The target is an XRE family transcriptional regulator from Staphylococcus, or possibly one domain of it. Regulators of this family typically bind DNA through a helix-turn-helix fold.

Target sequence: MTQKSARKIFSENLLSLLHQKGIDQKQLAMDLGISPASVTHWIKENKYPRIGKIEEIAEYFNVPMSRLTQDQSKTEINQQDTIAAHFDKDGLTEDEIEEVNKFIEWVKNRDK

The binder is an antibody Fv, with heavy-chain residues marked H: and light-chain residues marked L:. Numbering runs sequentially along each chain as shown, not by an antibody scheme.

Starting design: VH: EVQLVESGGGLVQPGGSLRLSCAASEFTFGDHPMSWVRQAPGKGLEWVSVIDDDGSTNYADSVKGRFTISRDSSKNTLYLQMNSLRAEDTAVYYCARQFLPRYFRYWGQGTLVTVSS VL: DIQMTQPPSPLFASVGDRVTITCRASQSISDLLAWYQQKPGKAPKLLIYKASSLASGVPSRFSGSGSETEFTLTISSLQPDDFATYYCQQGVNLPYTFGQGTKVEIK

A model of the two together, with the target as the first chain:
């Protein structure tokens, strides 16, 4: 029916990476240098991380940002190469959408 | 690529003041803790101060009460206001962007502060 | 404050040597340790974080090991570009503290 929200996509991807690395949410919070509550908020879909935090998490797991921001269950995943195409704004606050839009615009200008 | 450029260093007498700036060319500037780290000539590295992504600040005991770290996210600029300078504050001052807040991932080229009578 | 201790400098080595630099913490820091390289007149560069994780863009000849209080940086085959001073740093508690540095000089 409707596609998954950005928060659900991030939550599912983060849980998948935790499982693959064999660590729990508490260990992730310690390694990221943040409160366990912050990780819980991401997993429970209460918050979406700022772009800089997503960059750090991606580096921590040694994966591209799209591994966190793109729905891994879709058959179209190999056909989407831009970070802009992988940001679903459904379920984000107005401030979160504005940050994502500004980041997309910045990436486009960086590549000129 | 993250670029950090310090400025504002120079020669100052003991008891004087200087304000250091660190300009960043990075979209996510405000998302990361930022520190000042200094290095006296021929010596090792010493952490000076941090401003966290939530705006909270901390200082090394040797500078507490004399130095103030601040950030203007609209200008992508980190500052260090240094007051009551002493000879032992003579150093190259680096700004650094932190990673997993514990580590200093990106560094500027440094700016030299010399405190001499 | 957590004190970080490195062996006295300099450490002399030849190109191709396996170089090992040690770092000791005055109390347990788990694996929350970083290694930095600094060349004369340049800013430090992050090599290793979390004791053994290689920072992006760092050559694979660099590796880190250790936990708790004793840590090692290893260069598997020293290259001319590796002549530098190496610092360890604990990331557990403020104030963040560095070792005094170990200078690797090419013999």
């Amino acid at each position: 029916m409707t596609q998954k929200s950005a928060r659900k996509i991030f939550s599912e991807n983060l849980l998948s990476l935790l499982h693959q690395k064999g660590i729990d949410q508490k260990q992730l919070a310690m390694d990221l240098g943040i409160s366990p509550a912050s990780v819980t908020h991401w997993i429970k879909e209460n918050k979406y991380p700022r772009i800089g935090k997503i960059e750090e998490i991606a580096e921590y797991f040694n994966v591209p940002m799209s591994r966190l921001t793109q729905d891994q269950s879709k058959t179209e995943i190999n056909q989407q190469d831009t970070i802009a195409a992988h940001f679903d704004k459904d379920g984000l606050t107005e401030d979160e959408i504005e940050e994502v839009n500004k980041f997309i615009e910045w990436v486009k200008n960086r590549d000129k | 690529e993250v670029q950090l450029v310090e400025s504002g260093g120079g020669l100052v007498q003991p008891g004087g003041s200087l304000r250091l700036s660190c300009a960043a060319s990075e979209f996510t500037f405000g998302d990361h803790p930022m520190s000042w780290v200094r290095q006296a000539p021929g010596k090792g590295l010493e952490w000076v101060s941090v401003i966290d992504d939530d705006g909270s600040t901390n200082y090394a005991d040797s500078v507490k009460g004399r130095f103030t770290i601040s950030r203007d996210s609209s200008k992508n600029t980190l500052y260090l206001q240094m007051n009551s300078l002493r000879a032992e504050d003579t150093a190259v001052y680096y700004c650094a962007r932190q990673f997993l807040p514990r580590y200093f991932r990106y560094w500027g080229q440094g700016t030299l502060v010399t405190v001499s009578s | 404050d957590i004190q970080m201790t490195q062996p006295p400098s300099p450490l002399f080595a030849s190109v191709g040597d396996r170089v090992t630099i040690t770092c000791r913490a005055s109390q347990s820091i788990s694996d929350l340790l970083a290694w930095y390289q600094q060349k004369p007149g340049k800013a430090p560069k992050l090599l290793i974080y979390k004791a053994s994780s290689l920072a992006s863009g760092v050559p694979s000849r660099f590796s880190g090991s250790g936990s708790e209080t004793e840590f090692t940086l290893t260069i598997s085959s020293l290259q001319p570009d590796d002549f530098a001073t190496y610092y360890c740093q604990q990331g557990v508690n403020l104030p963040y503290t560095f070792g005094q540095g170990t200078k690797v000089e090419i013999k």

Structures and binding outcomes alike are computed here; nothing has been measured.

In the starting model, the heavy chain does most of the work. H:Phe27, in CDR-H1, lies against a largely greasy patch of target Ile51, Phe103 and Trp106, and also meets Glu99 and Lys102. Nearby, H:Thr28 hydrogen-bonds to target Glu55, and H:Asp31 forms a salt bridge with target Arg50. H:His32 rests on target Gly52 and Glu56, while H:Glu26 sits uneasily close to the like-charged Glu55.

CDR-H3 covers the middle of the site. H:Phe99 lies against target Glu56 and Glu59, H:Leu100 against Leu32, and H:Pro101 against Gly33. H:Arg105 pairs with target Glu59. From the light chain, L:Lys50 in CDR-L2 forms a salt bridge with target Asp31. This design is the first reference.

## Trial 1: H:His32, H:Pro101, H:Arg102

Bottom line on H:His32 to Lys, H:Pro101 to Met and H:Arg102 to Gln: much poorer predicted binding. The reference stays as it is.

In the reference, H:His32 meets target Gly52 and Glu56, H:Pro101 sits on Gly33, and H:Arg102 only grazes Met30. The variant has no reliably modelled placement on the target, so its new contacts can't be read. A lysine near Glu56 looks reasonable on charge alone, and nothing here shows which of the three substitutions does the damage.

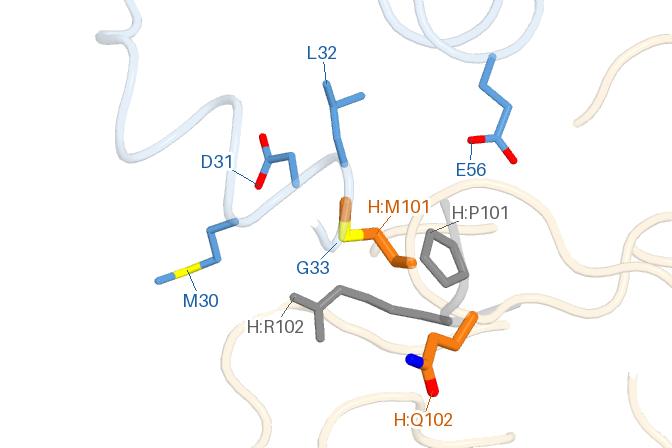
H:Pro101 to Met and H:Arg102 to Gln near target Met30, Asp31, Leu32, Gly33 and Glu56, with the variant laid onto the earlier pose; old side chains are gray, new ones orange and target residues blue. Here and below, any dashes link polar atoms that lie close in one sampled model; only those that persist from model to model count as bonds in the text.

## Trial 2: H:Glu26, H:Asp53, L:Tyr49

So here's the deal with the variant carrying H:Glu26 to Arg, H:Asp53 to Ser and L:Tyr49 to Asn: it is predicted to bind the target far worse. It is not carried forward.

H:Glu26 is close to target Glu55, so an arginine might be expected to ease the repulsion. H:Asp53, in CDR-H2, has no steady contact with the target, and the framework residue L:Tyr49 only skims target Glu59 and Tyr60. The modelled binding position becomes unreliable with all three changed. The old contacts are too slight to explain so large a loss.

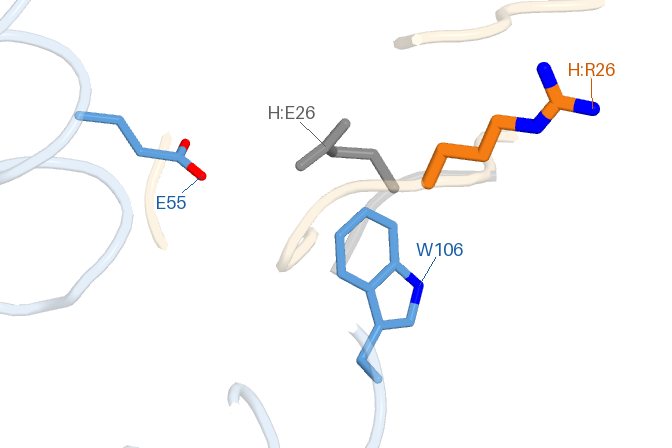
H:Glu26 to Arg near target Glu55 and Trp106, with the variant laid onto the earlier pose.

## Trial 3: H:His32, H:Asp53, H:Pro101

Next to the reference, the variant with H:His32 to Tyr, H:Asp53 to Glu and H:Pro101 to Asn is predicted to bind the target better. It becomes the new reference.

H:Tyr32 keeps the histidine's contacts with target Gly52 and Glu56 and adds a hydrogen bond to Glu55. H:Glu53 forms a salt bridge with target Lys53, where the aspartate had no steady partner. H:Asn101 stays against target Gly33 and its side chain now hydrogen-bonds to that residue's backbone. In exchange, H:Phe27 loses contact with target Ile51, Glu99 and Lys102. The added polar and charged contacts probably outweigh that loss, though the three substitutions can't be ranked.

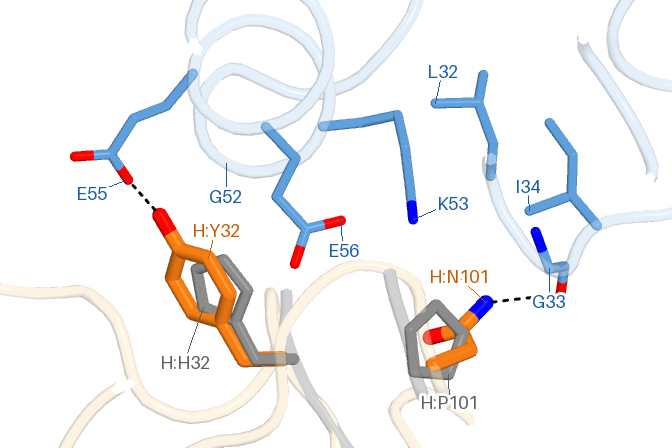
H:His32 to Tyr and H:Pro101 to Asn near target Leu32, Gly33, Ile34, Gly52, Lys53, Glu55 and Glu56.

## Trial 4: H:Gln98

Given H:Gln98 to Leu, the variant is expected to surpass the reference in binding the target. It is carried forward as the new reference.

Position 98 is in CDR-H3, at the edge of the interface, and both the glutamine and the leucine merely brush target Glu56. Elsewhere, H:Tyr32 gives up its contact with Glu56, and L:Ser56 loses a backbone hydrogen bond to target Glu59. The substitution stands alone, so the predicted gain belongs to it, but the contacts don't explain it.

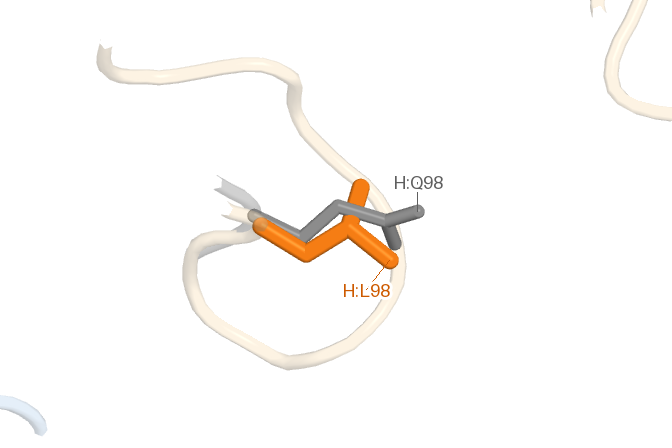
H:Gln98 to Leu, with no target residue close enough to be drawn.

## Trial 5: L:Lys50

Against the reference, the L:Lys50 to Arg variant is predicted to lose on affinity. The reference keeps its lysine.

L:Lys50 rests on target Asp31 and forms a salt bridge with it. The arginine still touches Asp31 and reaches Tyr60 as well, but the salt bridge is gone and the new side chain lies near target Lys21, which is also positive. Losing an attraction while gaining a repulsion probably accounts for the result: the same charge on a different side chain is not an equal swap here.

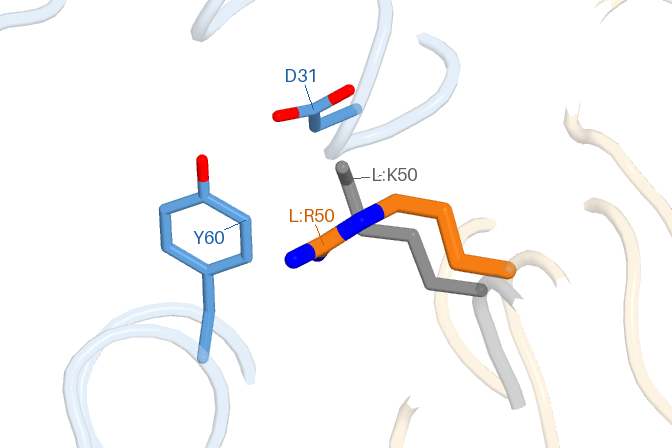
L:Lys50 to Arg near target Asp31 and Tyr60.

## Trial 6: H:Asp31, H:Phe99, H:Leu100

Once H:Asp31 to Arg, H:Phe99 to Asn and H:Leu100 to Ile are in the sequence, affinity is predicted to be much lower. None of them is kept.

All three positions are in use in the reference. H:Asp31 pairs with target Arg50 and touches Gly52, H:Phe99 covers Glu56 and Glu59, and H:Leu100 meets Leu32 while its backbone hydrogen-bonds to Glu56. The variant yields no dependable model of the complex. An arginine at 31 would put positive charge near target Arg50, a likely contributor, but the shares of the three can't be separated.

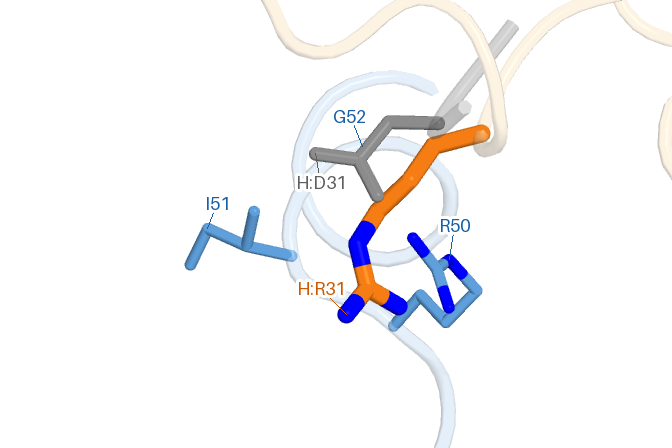
H:Asp31 to Arg near target Arg50, Ile51 and Gly52, with the variant laid onto the earlier pose.

## Trial 7: H:Gly30, H:Asp31, H:Arg102

Bottom line on H:Gly30 to Asp, H:Asp31 to Thr and H:Arg102 to Pro: far poorer binding is predicted. The reference is unchanged.

H:Gly30 only grazes target Arg50, whereas H:Asp31 holds a salt bridge with it. In the current reference, the side chain of H:Arg102 also hydrogen-bonds to the backbone of target Met30. The model can't place this variant with confidence. Threonine has no charge to offer Arg50 and proline has no polar side chain to offer Met30, so either loss may matter; the trial doesn't say which does.

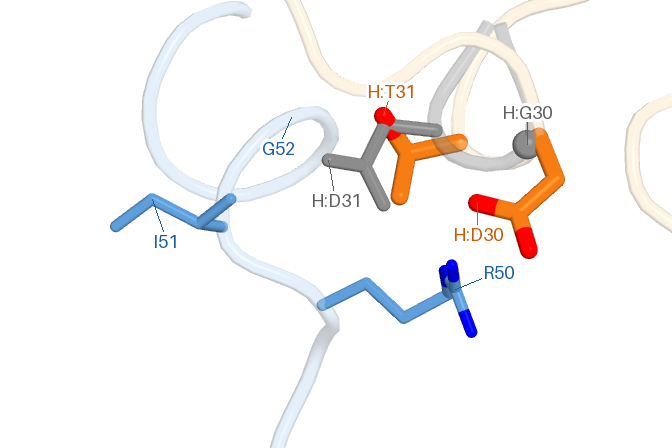
H:Gly30 to Asp and H:Asp31 to Thr near target Arg50, Ile51 and Gly52, with the variant laid onto the earlier pose.

## Trial 8: H:Arg102

So here's the deal with the H:Arg102 to Phe variant: the prediction has it binding the target far worse. Arginine stays in the reference.

This trial isolates position 102. The arginine's hydrogen bond to the backbone of target Met30 disappears, and the phenylalanine lies against Gly33 instead. The likely reason is polarity: an apolar ring can't replace that hydrogen bond, and its new contact doesn't make up for it.

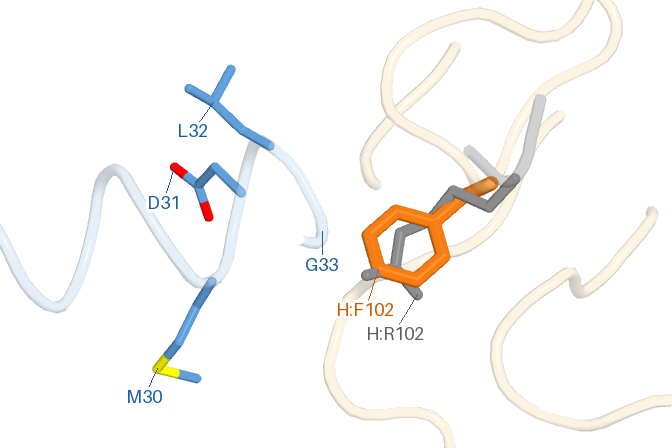
H:Arg102 to Phe near target Met30, Asp31, Leu32 and Gly33, with the old binder laid onto the new pose.

## Trial 9: H:Asp31, H:Glu53, H:Leu100

Next to the reference, the variant with H:Asp31 to Tyr, H:Glu53 to Asp and H:Leu100 to Phe is predicted to bind the target better. It becomes the new reference.

H:Tyr31 gives up the salt bridge with target Arg50 and lies against Glu99. H:Asp53 restores the starting residue, trading the salt bridge with target Lys53 for a backbone hydrogen bond to Arg50. H:Phe100 covers target Leu32, Glu56 and Tyr60, and keeps the backbone hydrogen bond to Glu56. H:Arg102 also gains a hydrogen bond to the backbone of target Asp31. The larger aromatic surface at 100 probably helps, but the gain belongs to the set.

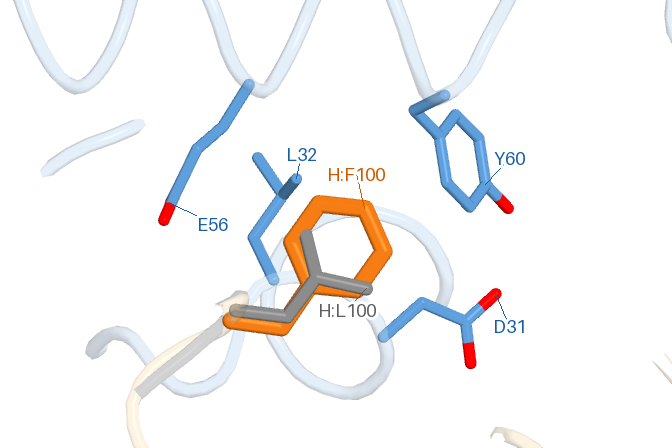
H:Leu100 to Phe near target Asp31, Leu32, Glu56 and Tyr60, with the old binder laid onto the new pose.

## Trial 10: H:Asn101, H:Arg102, L:Lys50

Given H:Asn101 to Tyr, H:Arg102 to His and L:Lys50 to Arg, the variant is expected to fall far short of the reference in binding the target. It is dropped.

Three polar anchors change at once. H:Asn101 hydrogen-bonds to the backbone of target Gly33, H:Arg102 to the backbones of Met30 and Asp31, and L:Lys50 pairs with Asp31. The variant's binding position can't be modelled with confidence. L:Lys50 to Arg alone gave only a plain loss, so the other two substitutions probably add to the damage.

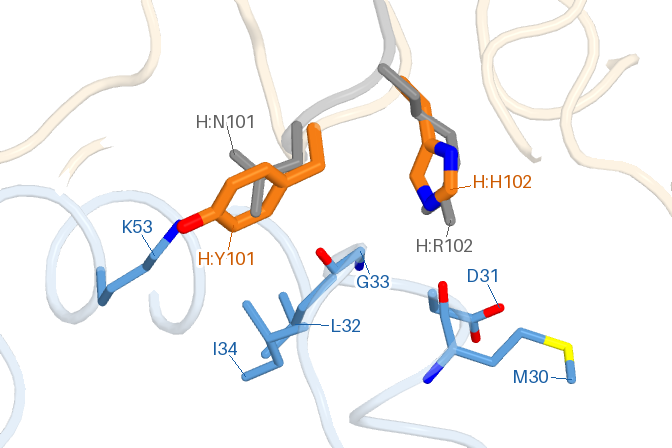
H:Asn101 to Tyr and H:Arg102 to His near target Met30, Asp31, Leu32, Gly33, Ile34 and Lys53, with the variant laid onto the earlier pose.

## Trial 11: H:Phe99

Against the reference, the H:Phe99 to Asn variant is predicted to lose heavily on affinity. Phenylalanine stays.

H:Phe99 lies against target Glu56 and Glu59. The asparagine forms a hydrogen bond to Glu59 instead, and H:Arg102 loses its bond to the backbone of Asp31. With only one substitution made, the result points to position 99 itself. The small polar side chain probably can't make up for the lost bulk of the ring, even with a new hydrogen bond.

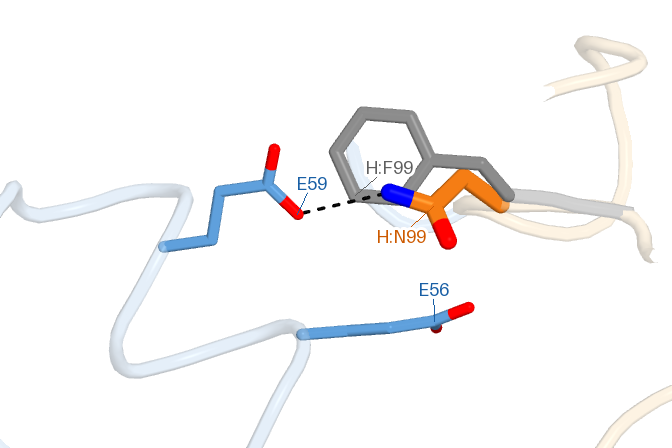
H:Phe99 to Asn near target Glu56 and Glu59.

## Trial 12: H:Tyr32, H:Phe100, H:Arg102

Once H:Tyr32 to Asn, H:Phe100 to Lys and H:Arg102 to Leu are in the sequence, affinity is expected to be far lower. The reference stands.

H:Tyr32 supplies a hydrogen bond to target Glu55, H:Phe100 covers Leu32, Glu56 and Tyr60, and H:Arg102 holds the backbones of Met30 and Asp31. No trustworthy arrangement of the complex emerges once all three change. Leucine can't form the arginine's hydrogen bonds, which is a probable part of the loss, but the blame is shared.

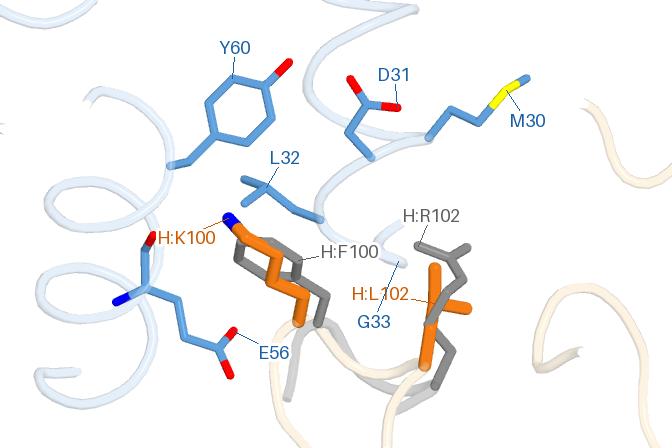
H:Phe100 to Lys and H:Arg102 to Leu near target Met30, Asp31, Leu32, Gly33, Glu56 and Tyr60, with the variant laid onto the earlier pose.

## Trial 13: H:Tyr32, H:Arg97, H:Arg102

Bottom line on H:Tyr32 to Asn, H:Arg97 to Lys and H:Arg102 to Tyr: predicted binding is far poorer. The variant is set aside.

This complex can be modelled, and it shows real gains. H:Lys97 forms a salt bridge with target Glu55, H:Asn32 hydrogen-bonds to Glu56, and H:Thr28 regains a bond to Glu55. H:Tyr102 keeps the hydrogen bond to the Met30 backbone and touches Gly33, but the bond to the Asp31 backbone is missing. H:Gly30 also loses its backbone hydrogen bond to Arg50. These losses look too small to explain the size of the drop.

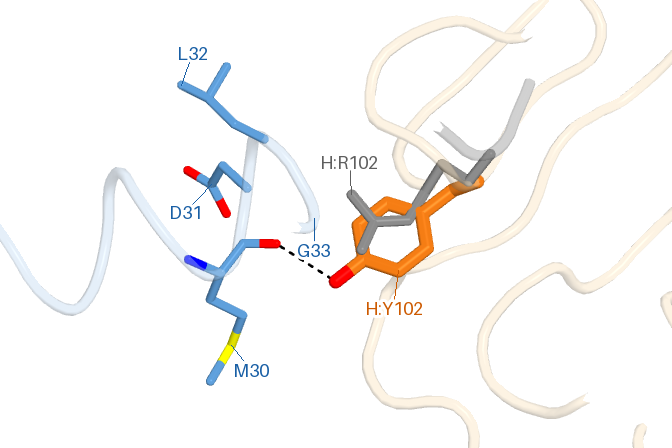
H:Arg102 to Tyr near target Met30, Asp31, Leu32 and Gly33.

## Trial 14: H:Phe27, H:Gly30, H:Arg102

So here's the deal with the variant carrying H:Phe27 to Glu, H:Gly30 to Tyr and H:Arg102 to Glu: it is predicted to bind the target much worse. The reference remains.

H:Phe27 lies against target Ile51, Phe103 and Trp106, H:Gly30 makes a backbone hydrogen bond to Arg50, and H:Arg102 bonds to the backbones of Met30 and Asp31. The variant's pose is too uncertain to interpret. A charged glutamate is a poor match for the greasy patch under position 27, which probably contributes, though the trial can't isolate it.

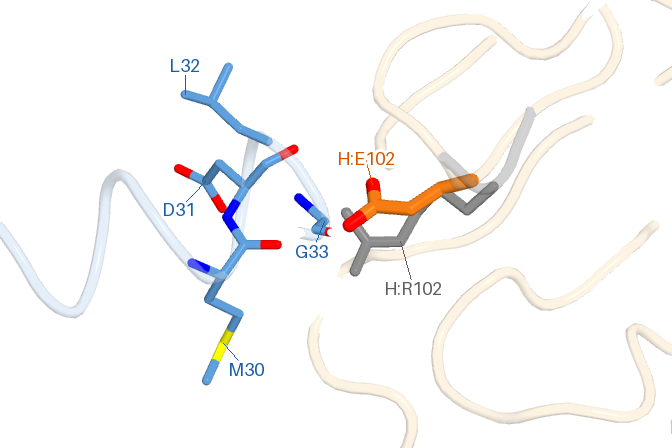
H:Arg102 to Glu near target Met30, Asp31, Leu32 and Gly33, with the variant laid onto the earlier pose.

## Trial 15: H:Phe100, H:Asn101, H:Arg102

Next to the reference, the variant with H:Phe100 to Leu, H:Asn101 to Trp and H:Arg102 to His is predicted to bind the target far worse. Nothing is carried forward.

Three neighbours in CDR-H3 change together, and the model gives no firm placement. Leucine at 100 was present in earlier references, so it seems unlikely to cause the whole loss. Tryptophan lacks the asparagine side chain that bonds to the Gly33 backbone, and histidine replaces the arginine that holds Met30 and Asp31. Either could matter.

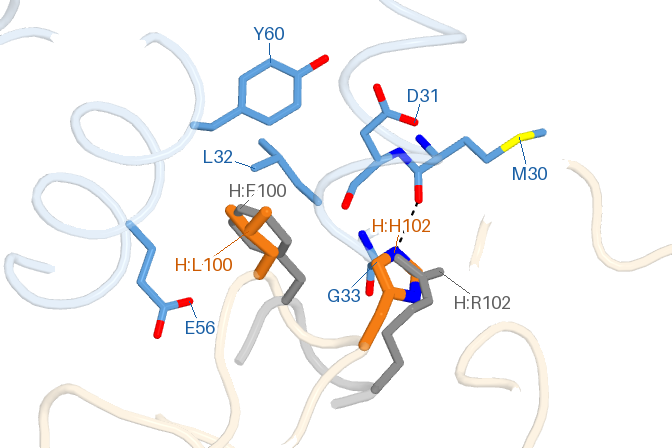
H:Phe100 to Leu and H:Arg102 to His near target Met30, Asp31, Leu32, Gly33, Glu56 and Tyr60.

## Trial 16: H:Tyr32

Given H:Tyr32 to Asn, the variant is expected to fall short of the reference in binding the target. The tyrosine stays.

The asparagine only brushes target Gly52 and Glu56, and the tyrosine's hydrogen bond to Glu55 is lost. H:Gly30 loses its backbone bond to Arg50, and H:Arg102 its bond to the Asp31 backbone. The smaller side chain probably leaves this part of the site poorly filled. The loss is plain rather than large, so the steeper drops in trials 12 and 13 probably owe something to their other substitutions.

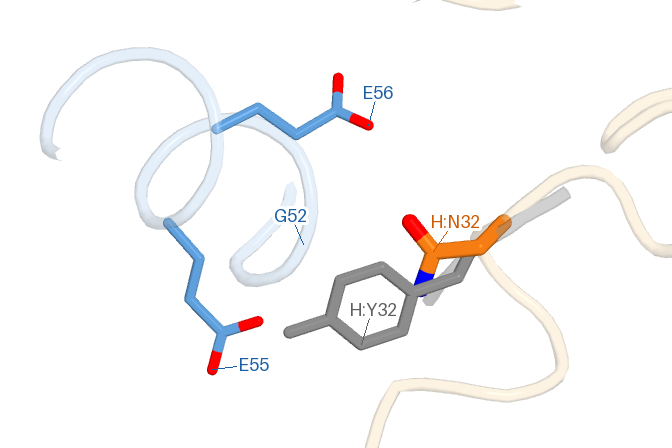
H:Tyr32 to Asn near target Gly52, Glu55 and Glu56.

## What this target wants from a binder

The best design overall is the variant from trial 9, predicted to bind far better than the starting design.

Final design: VH: EVQLVESGGGLVQPGGSLRLSCAASEFTFGYYPMSWVRQAPGKGLEWVSVIDDDGSTNYADSVKGRFTISRDSSKNTLYLQMNSLRAEDTAVYYCARLFFNRYFRYWGQGTLVTVSS VL: DIQMTQPPSPLFASVGDRVTITCRASQSISDLLAWYQQKPGKAPKLLIYKASSLASGVPSRFSGSGSETEFTLTISSLQPDDFATYYCQQGVNLPYTFGQGTKVEIK

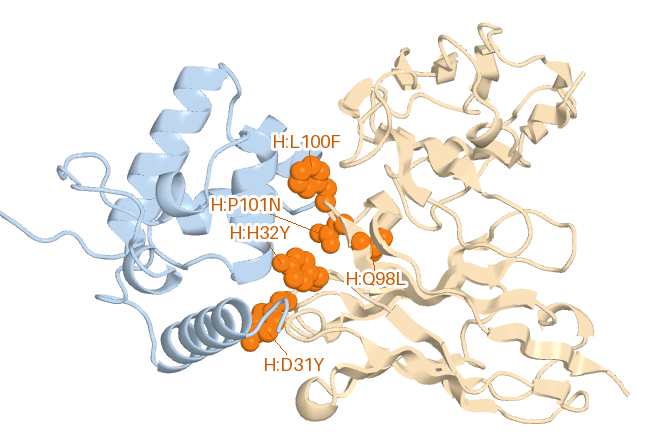
The whole final complex, with the target in pale blue, the binder in pale orange and the side chains that differ from the start as orange spheres.

The predictions favor a heavy chain that combines aromatic bulk with a few well-placed polar groups. H:Arg102 is the most consistent position: every replacement tried there came with a large predicted loss. Only phenylalanine was tested alone, but the pattern favors keeping arginine to hold the backbones of target Met30 and Asp31.

Aromatic side chains suit the helix around target Glu55 to Tyr60. H:Phe99 is favored clearly, since asparagine alone is costly. H:Tyr32 is favored over asparagine, also by a single substitution. H:Phe100 looks better than leucine for covering Leu32 and Tyr60, but it arrived with other substitutions. H:Phe27 suits the patch of Ile51, Phe103 and Trp106, and a charge there is best avoided, though that too was tested only in company.

Next to target Gly33, H:Asn101 is the favored choice; methionine, tyrosine and tryptophan all appeared in losing combinations. At H:31, both aspartate and tyrosine occur in successful designs, while arginine and threonine appear only in failed sets. H:Leu98 is favored by a clean test without a clear reason.

On the light chain, L:Lys50 is worth keeping for its salt bridge with target Asp31, since arginine alone weakens predicted binding. H:Arg105, paired with target Glu59, was never varied, so its importance remains an inference from the model.